# Substitutions in a nanobody against a Bacillaceae DUF4878 domain-containing protein

Target sequence: MAILCVLAAWFVHSISKSEQEQVIDKFYKSEQEGDFGSSWNLFHSSMKDRFSKNAYVTERSHIYMGHFGVQTFDYEIGNMKKIDDWQNPGTSQKETVYQTEVKLLFKSKFGTFSILQKVYVVKEKEKWVVLWEYENR

Starting nanobody, numbered sequentially like the target: QVQLVESGGGLVQAGGSLRLSCAASRSTSSIFIMGWYRQAPGKQRELVADISDGGITSYADSVKGRFTIARDNAKNTAYLQMNSLKPEDTAVYYCNAVDLEGHLGSLWGQGTQVTVSS

Predicted structure:
């Protein structure tokens, strides 16, 4: 009967997560494991244009392993919010996107602290990809 | 856009002292960590010292007891007092800041040369 309990847990897990939440979870799971190349691959193309994969991997390692002194962190994905008239950066096109806040908890050499990160999930070339909060200017 | 302005490098004899300064180009309450990395020719960049906005410090083992980091949060400025300098401290010193706004970006100064002659 352990098999039935495992299948039931898997089924509940599958139906409780949207495609948009699943891609965010994959992104932060990769970050949690220190696999910053895999998380970078899930970025929207505009994010990839802002920083190369090598630069991203290097900087995340400096921040987490260097400054925070951590190998991992805990995260919690907030409720997804649908935004129907979101303005695509660099165009006049509007599209439907999903937005959440992800809470990260670090047990760092400077003490325990948390960070909230605003994250967008947008569709690009038939795939859901991650876009961090767009910073103008 | 926040920029880091470094000063205080130079040439000094072994046993001497230098004080590095790093100021953010504009005030922001989101600068969580300020610190210094250094890079000697042919070496990888290494963390020397850092300090949180709450004043908690850490140091590389090679500089403990000789270097002291401090910050003035009102001026968004960090200071690295380097005493008992050794020829092996010769490097370009880069100020670095970690910002908690957005997605944990870091900022780098242009670097300042420290040269310790024997």

All structures and binding outcomes here are computed predictions, not measurements.

## T57F

Binder T57, in CDR2, has no stable contact with the target. With T57F, the binder is predicted to grip about as well as before, so the starting sequence remains the working design. The phenylalanine finds no steady partner either, which probably explains the tolerance.

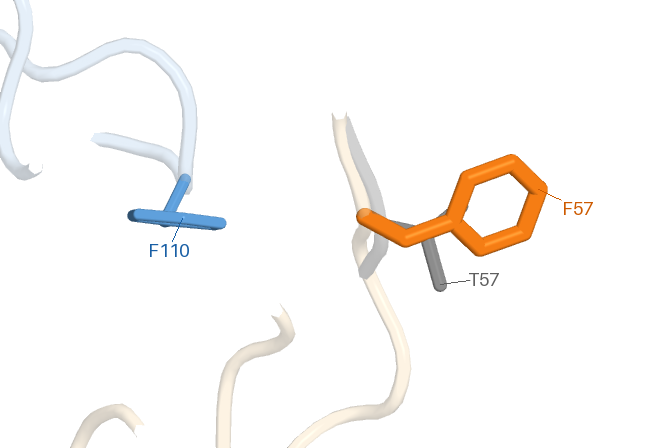
T57F near target F110, with the old side chain gray, the new one orange and the target blue. Throughout, dashed lines are the polar contacts of just the one model drawn; the discussion ignores those that don't recur across predictions.

## I33Q and I56F

Binder I33, in CDR1, rests against target H67, F68 and F110, while I56 in CDR2 also touches F110. Against the working design, this pair sharply lowers predicted affinity and is dropped. No reliable complex emerges. A polar glutamine may suit the aromatic patch poorly, or the phenylalanine may crowd it.

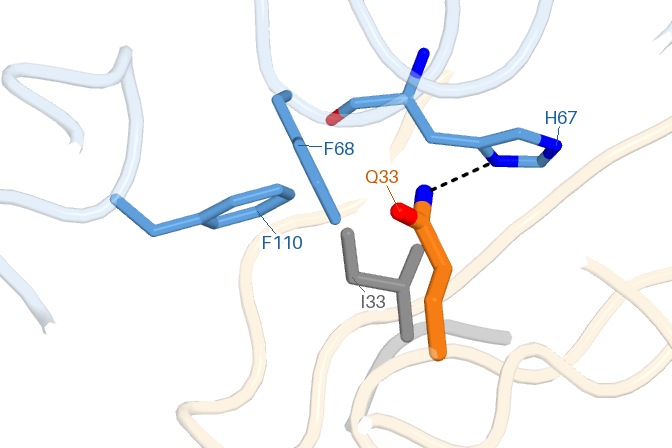
I33Q with target H67, F68 and F110.

## F32L

In CDR1, F32 lies against target F68 and F113. The F32L mutant is predicted to be the weaker binder and is set aside. Leucine reaches the same two rings, so the contacts alone do not explain the loss.

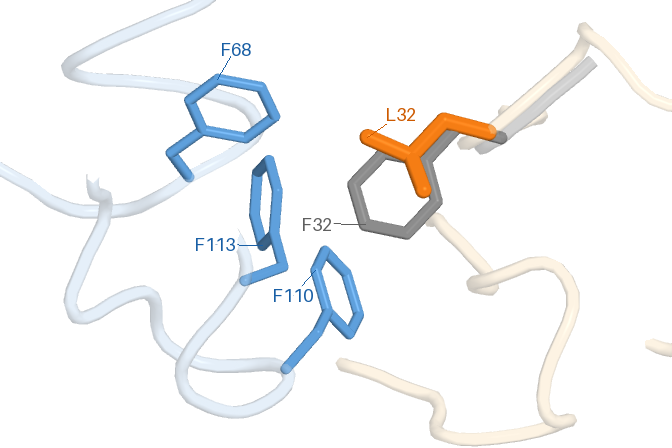
F32L with target F68, F110 and F113.

## I56G and S58N

In CDR2, I56 covers target F110, and S58 hydrogen-bonds to target K109. With both substitutions, the modelled grip is far worse, and neither is kept. The binder's placement becomes uncertain. Glycine removes a hydrophobic side chain from F110, a plausible cost, though asparagine may contribute.

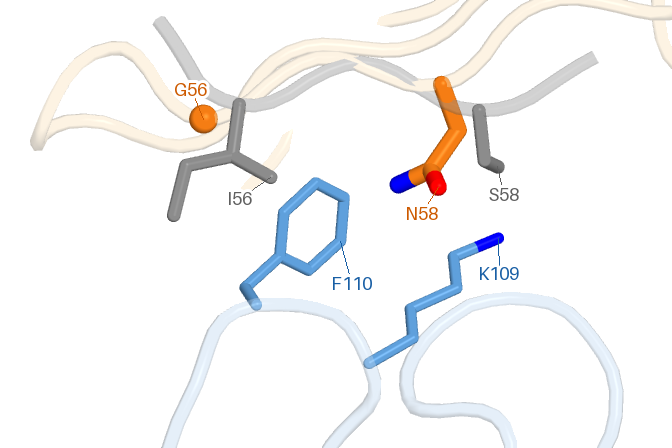
S58N and I56G with target K109 and F110.

## F32R and G105Y

Binder F32 contacts target F68 and F113, whereas G105 in CDR3 only grazes target I63. Together, these substitutions greatly reduce predicted affinity and are discarded. Without a dependable structure, both a charge among the phenylalanines and a bulky ring replacing glycine remain possible causes.

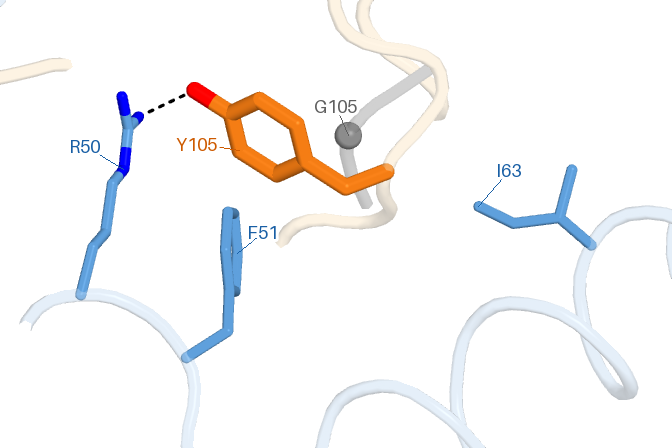
G105Y with target R50, F51 and I63.

## S58P

Binder S58 touches and hydrogen-bonds to target K109. The S58P mutant is expected to bind more weakly, so serine stays. Proline touches target K109 and F110 but cannot donate a hydrogen bond and restricts the backbone; either could matter.

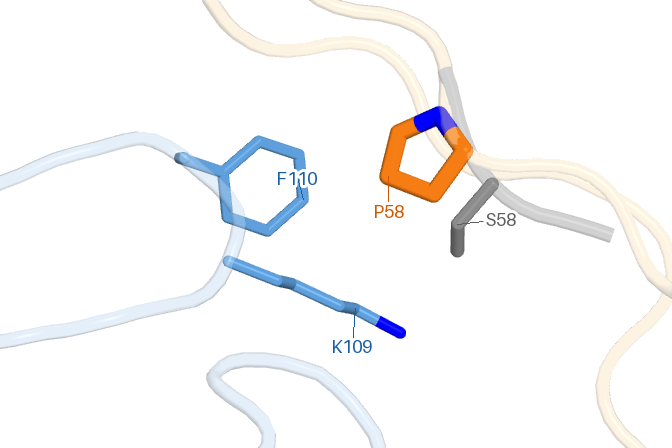
S58P with target K109 and F110.

## L104V

In CDR3, L104 nestles among target Y64, F68, F106 and I115. With L104V, the binder is predicted to grip better, and this becomes the working design.

Valine contacts target I63 and F68, and its backbone hydrogen-bonds to target R60. Elsewhere, binder Y37 gains a hydrogen bond to the target's H62 backbone, and binder E101 forms a salt bridge with target R137. The shorter side chain may let the loop settle differently in this sequence.

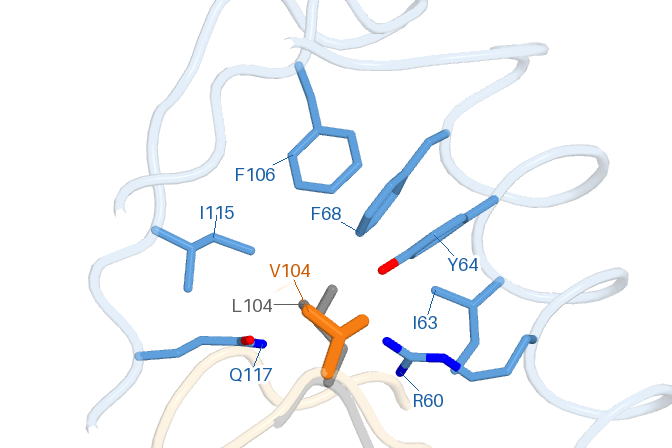
L104V with target R60, I63, Y64, F68, F106, I115 and Q117.

## S52N and S106L

Binder S52, in CDR2, touches target F110; S106, in CDR3, hydrogen-bonds to target E59 and touches I63. The pair raises predicted affinity, and both substitutions enter the working design.

N52 keeps the F110 contact, while L106 lies along target E59, H62 and I63. Binder Y37 adds a hydrogen bond to H62, although the E101 salt bridge and binder W108's hydrogen bond to E59 disappear. Broader packing on the helix may outweigh the lost polar contacts, but neither substitution is tested alone.

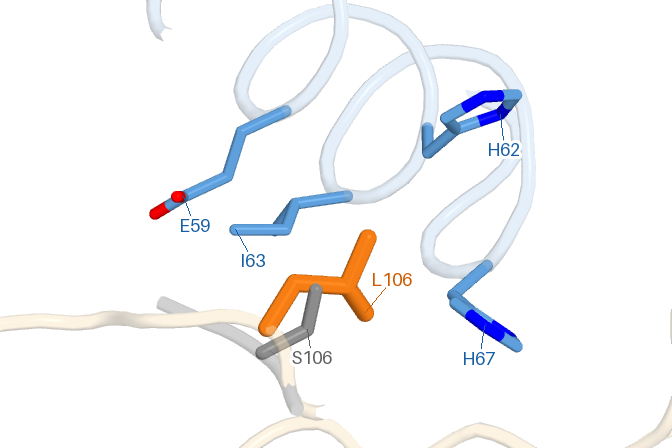
S106L with target E59, H62, I63 and H67.

## F32I and G105N

Binder F32 sits against target F68 and F113, and G105 skims target E59, R60 and I63. This mutant is the stronger binder in the prediction, and both changes are carried forward.

I32 keeps both aromatic partners, N105 only brushes I63, and the backbone of binder G102 gains a hydrogen bond to target Q117. Since leucine at 32 fared worse, simply shrinking that residue is an unlikely explanation. Isoleucine's branching or asparagine's effect on the loop could be responsible.

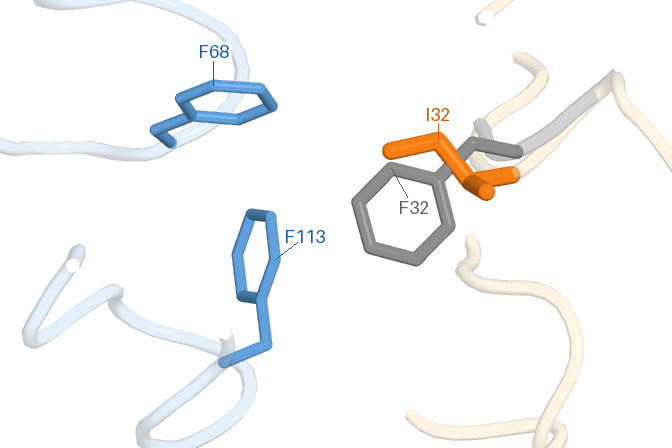
F32I with target F68 and F113.

## D50I

In CDR2, D50 hydrogen-bonds to target H67, forms a salt bridge with K109 and touches F110. With D50I, the predicted grip is much worse, so aspartate stays. No trustworthy pose is found. Isoleucine can make neither polar interaction, which likely accounts for the loss.

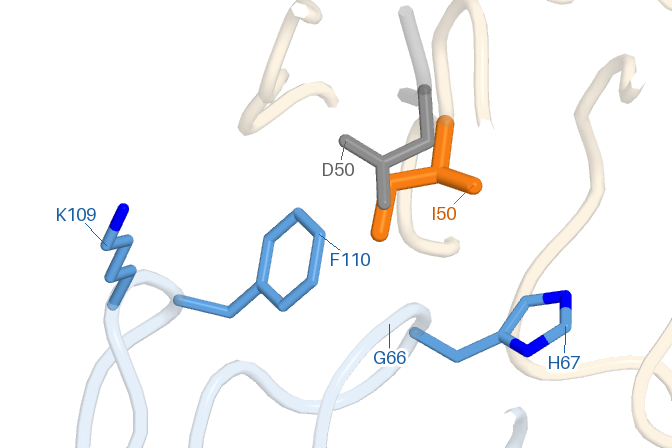
D50I with target G66, H67, K109 and F110.

## I51R and V98S

Binder I51, in CDR2, hardly reaches target F110, while V98 in CDR3 presses on target H67 and F68. These substitutions lower computed affinity steeply and are dropped. The complex is too uncertain to read. Serine would offer the rings less nonpolar surface, and arginine might disturb the nanobody's own packing.

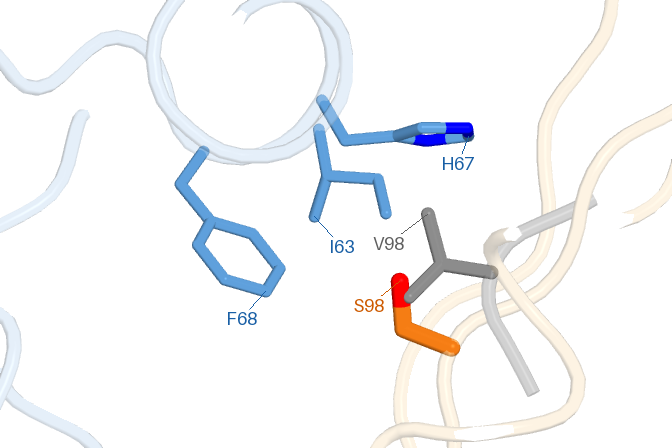
V98S with target I63, H67 and F68.

## G102R and L106W

In CDR3, the G102 backbone hydrogen-bonds to target Q117, and L106 covers target E59, H62 and I63. The mutant is predicted to bind more weakly than the working design, which stands.

R102 makes a backbone hydrogen bond to target R50 but brings two positive charges together. W106 reaches target F51 and Y56 while leaving H62, and binder Y37 loses a hydrogen bond to H62. Repulsion, bulk or both may be at fault.

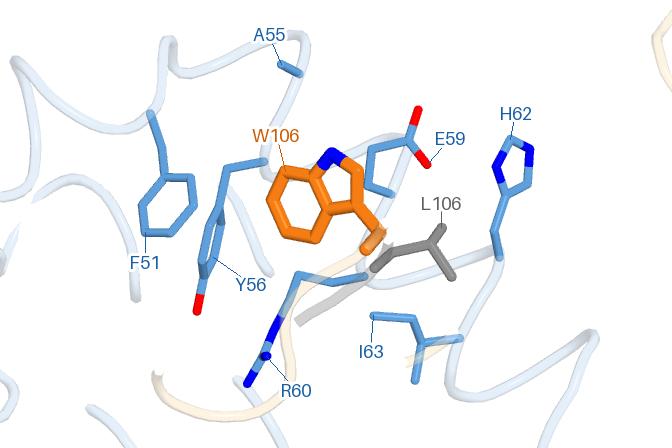
L106W with target F51, A55, Y56, E59, R60, H62 and I63.

## S58P and V104F

Binder S58 now touches target K109 and F110; V104 contacts target I63 and I115 and bonds to R60 through its backbone. With this pair, the modelled grip is far worse, and neither is retained.

P58 keeps serine's partners. F104 reaches more of the target's hydrophobic residues, including Y64, F68 and F106, but loses its R60 bond, and binder Y37 loses its hydrogen bonds to target H62. The ring may displace the binder, though proline was already unfavorable alone.

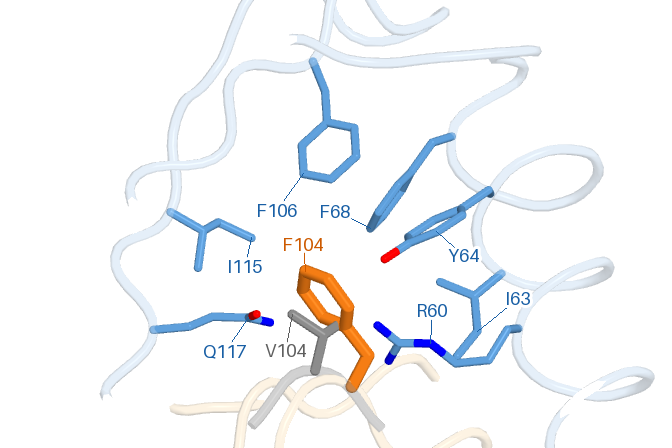
V104F with target R60, I63, Y64, F68, F106, I115 and Q117.

## N52Y and L100V

Binder N52 touches target F110, and L100 in CDR3 touches target I115. The pair reduces predicted affinity and is not adopted. Y52 extends to target F113 and V100 keeps I115, but binder G102 loses its bond to target Q117. A shift in CDR3 may cost more than the added aromatic contact provides.

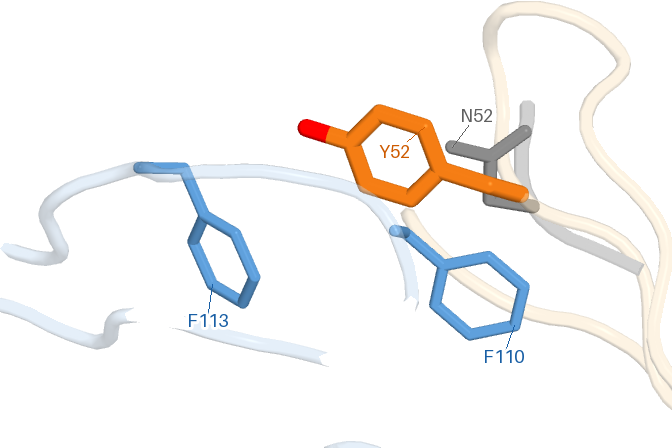
N52Y with target F110 and F113.

## S58M and H103E

Binder S58 lies beside target K109 and F110, and H103 in CDR3 rests on target F51 and W132. This mutant is expected to be a much weaker binder and is discarded. It yields no credible pose. Glutamate may fit badly against aromatic rings near target E133, but methionine's share is unknown.

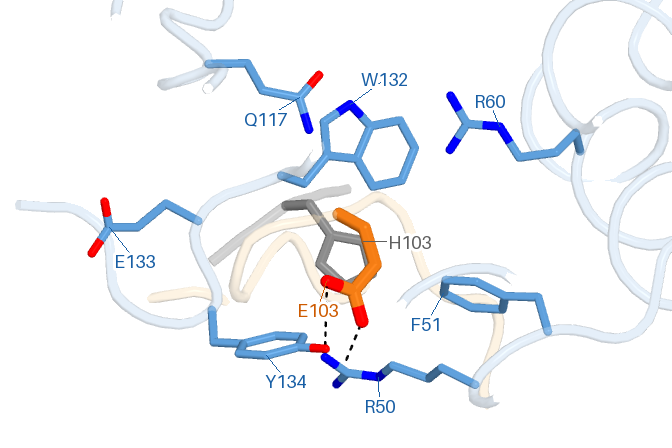
H103E with target R50, F51, R60, Q117, W132, E133 and Y134.

## I51L and V98L

Binder I51 makes only glancing contact with target F110, while V98 meets target H67 and F68. With both changed to leucine, the predicted grip is worse, so the working design stands.

L51 remains marginal and L98 adds target I63, but binder I32 loses target F68 and binder Y37 loses a hydrogen bond to H62. The larger residue at 98 may nudge its neighbors out of place.

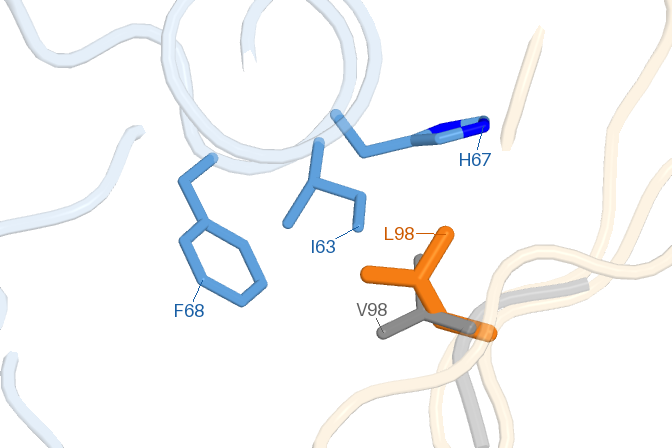
V98L with target I63, H67 and F68.

## D50Y

Binder D50 touches target F110 and makes polar bonds to H67 and K109. D50Y lowers predicted affinity drastically and is not kept. The binder has no convincing placement. Tyrosine can hydrogen-bond but is bulky and uncharged; taken with D50I, this suggests the site needs a small acidic group.

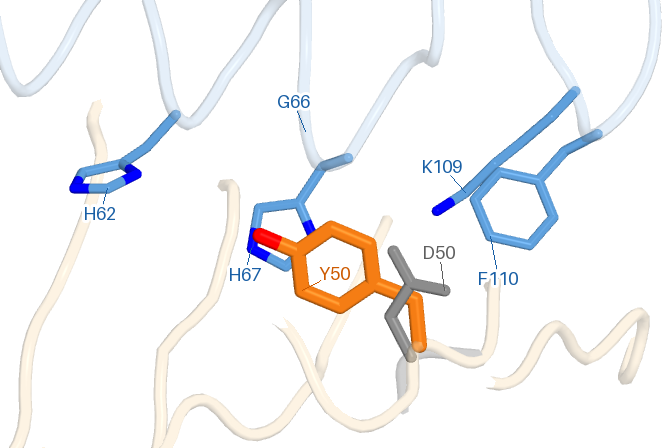
D50Y laid onto the earlier design's pose, with target H62, G66, H67, K109 and F110.

## I56L and V104L

Binder I56 touches target F110; V104 contacts target I63 and I115, with a backbone bond to R60. The mutant is predicted to be neither stronger nor weaker, leaving the working design unchanged.

L56 keeps F110. L104 retains valine's contacts and adds target Y64 and F68, while binder G102 loses its Q117 bond. Valine's earlier advantage may therefore depend on its surroundings, or L56 may compensate.

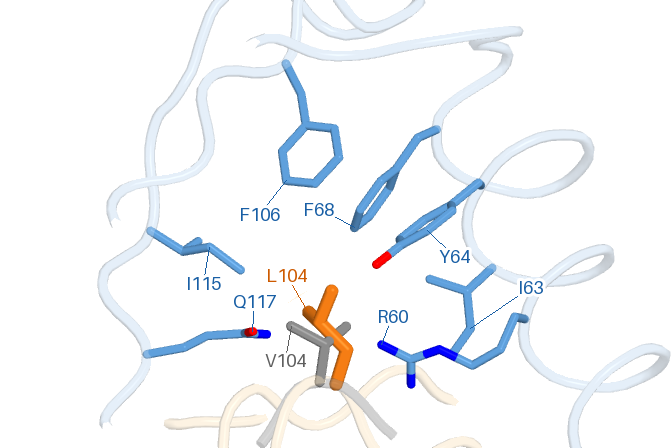
V104L with target R60, I63, Y64, F68, F106, I115 and Q117.

## The final design

The best design carries F32I, S52N, L104V, G105N and S106L. It is predicted to bind far better than the start, with a confidently modelled interface.

Final sequence: QVQLVESGGGLVQAGGSLRLSCAASRSTSSIIIMGWYRQAPGKQRELVADINDGGITSYADSVKGRFTIARDNAKNTAYLQMNSLKPEDTAVYYCNAVDLEGHVNLLWGQGTQVTVSS

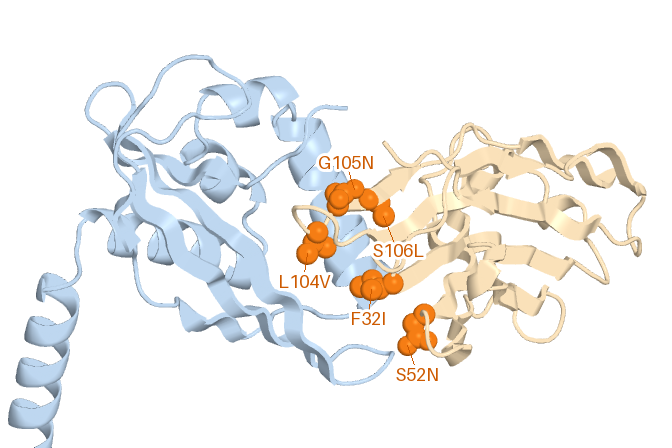
The final complex, with the target pale blue, the binder pale orange and the changed side chains as orange spheres.

## What this target wants from a binder

The predictions favor moderately sized hydrophobic side chains against the target's H67, F68, F110 and F113: isoleucine at binder positions 32 and 33, isoleucine or leucine at 56, and valine at 98. Along the helix bearing target I63, they favor valine or possibly leucine at 104, and leucine at 106. Much of this evidence comes from paired substitutions.

Polar contacts appear to hold that packing in place. Binder D50, bridging target H67 and K109, has the clearest support. The favored design also keeps Y37 bonded to target H62, N96 bonded to H67, and H103 against F51 and W132.

The predictions disfavor losing the acid at 50 or placing proline at 58. More tentatively, they argue against polar or charged replacements at 32, 33 and 98, glutamate at 103, arginine near target R50, and large rings at 52 or 104 to 106. Touching more target residues does not by itself improve predicted binding.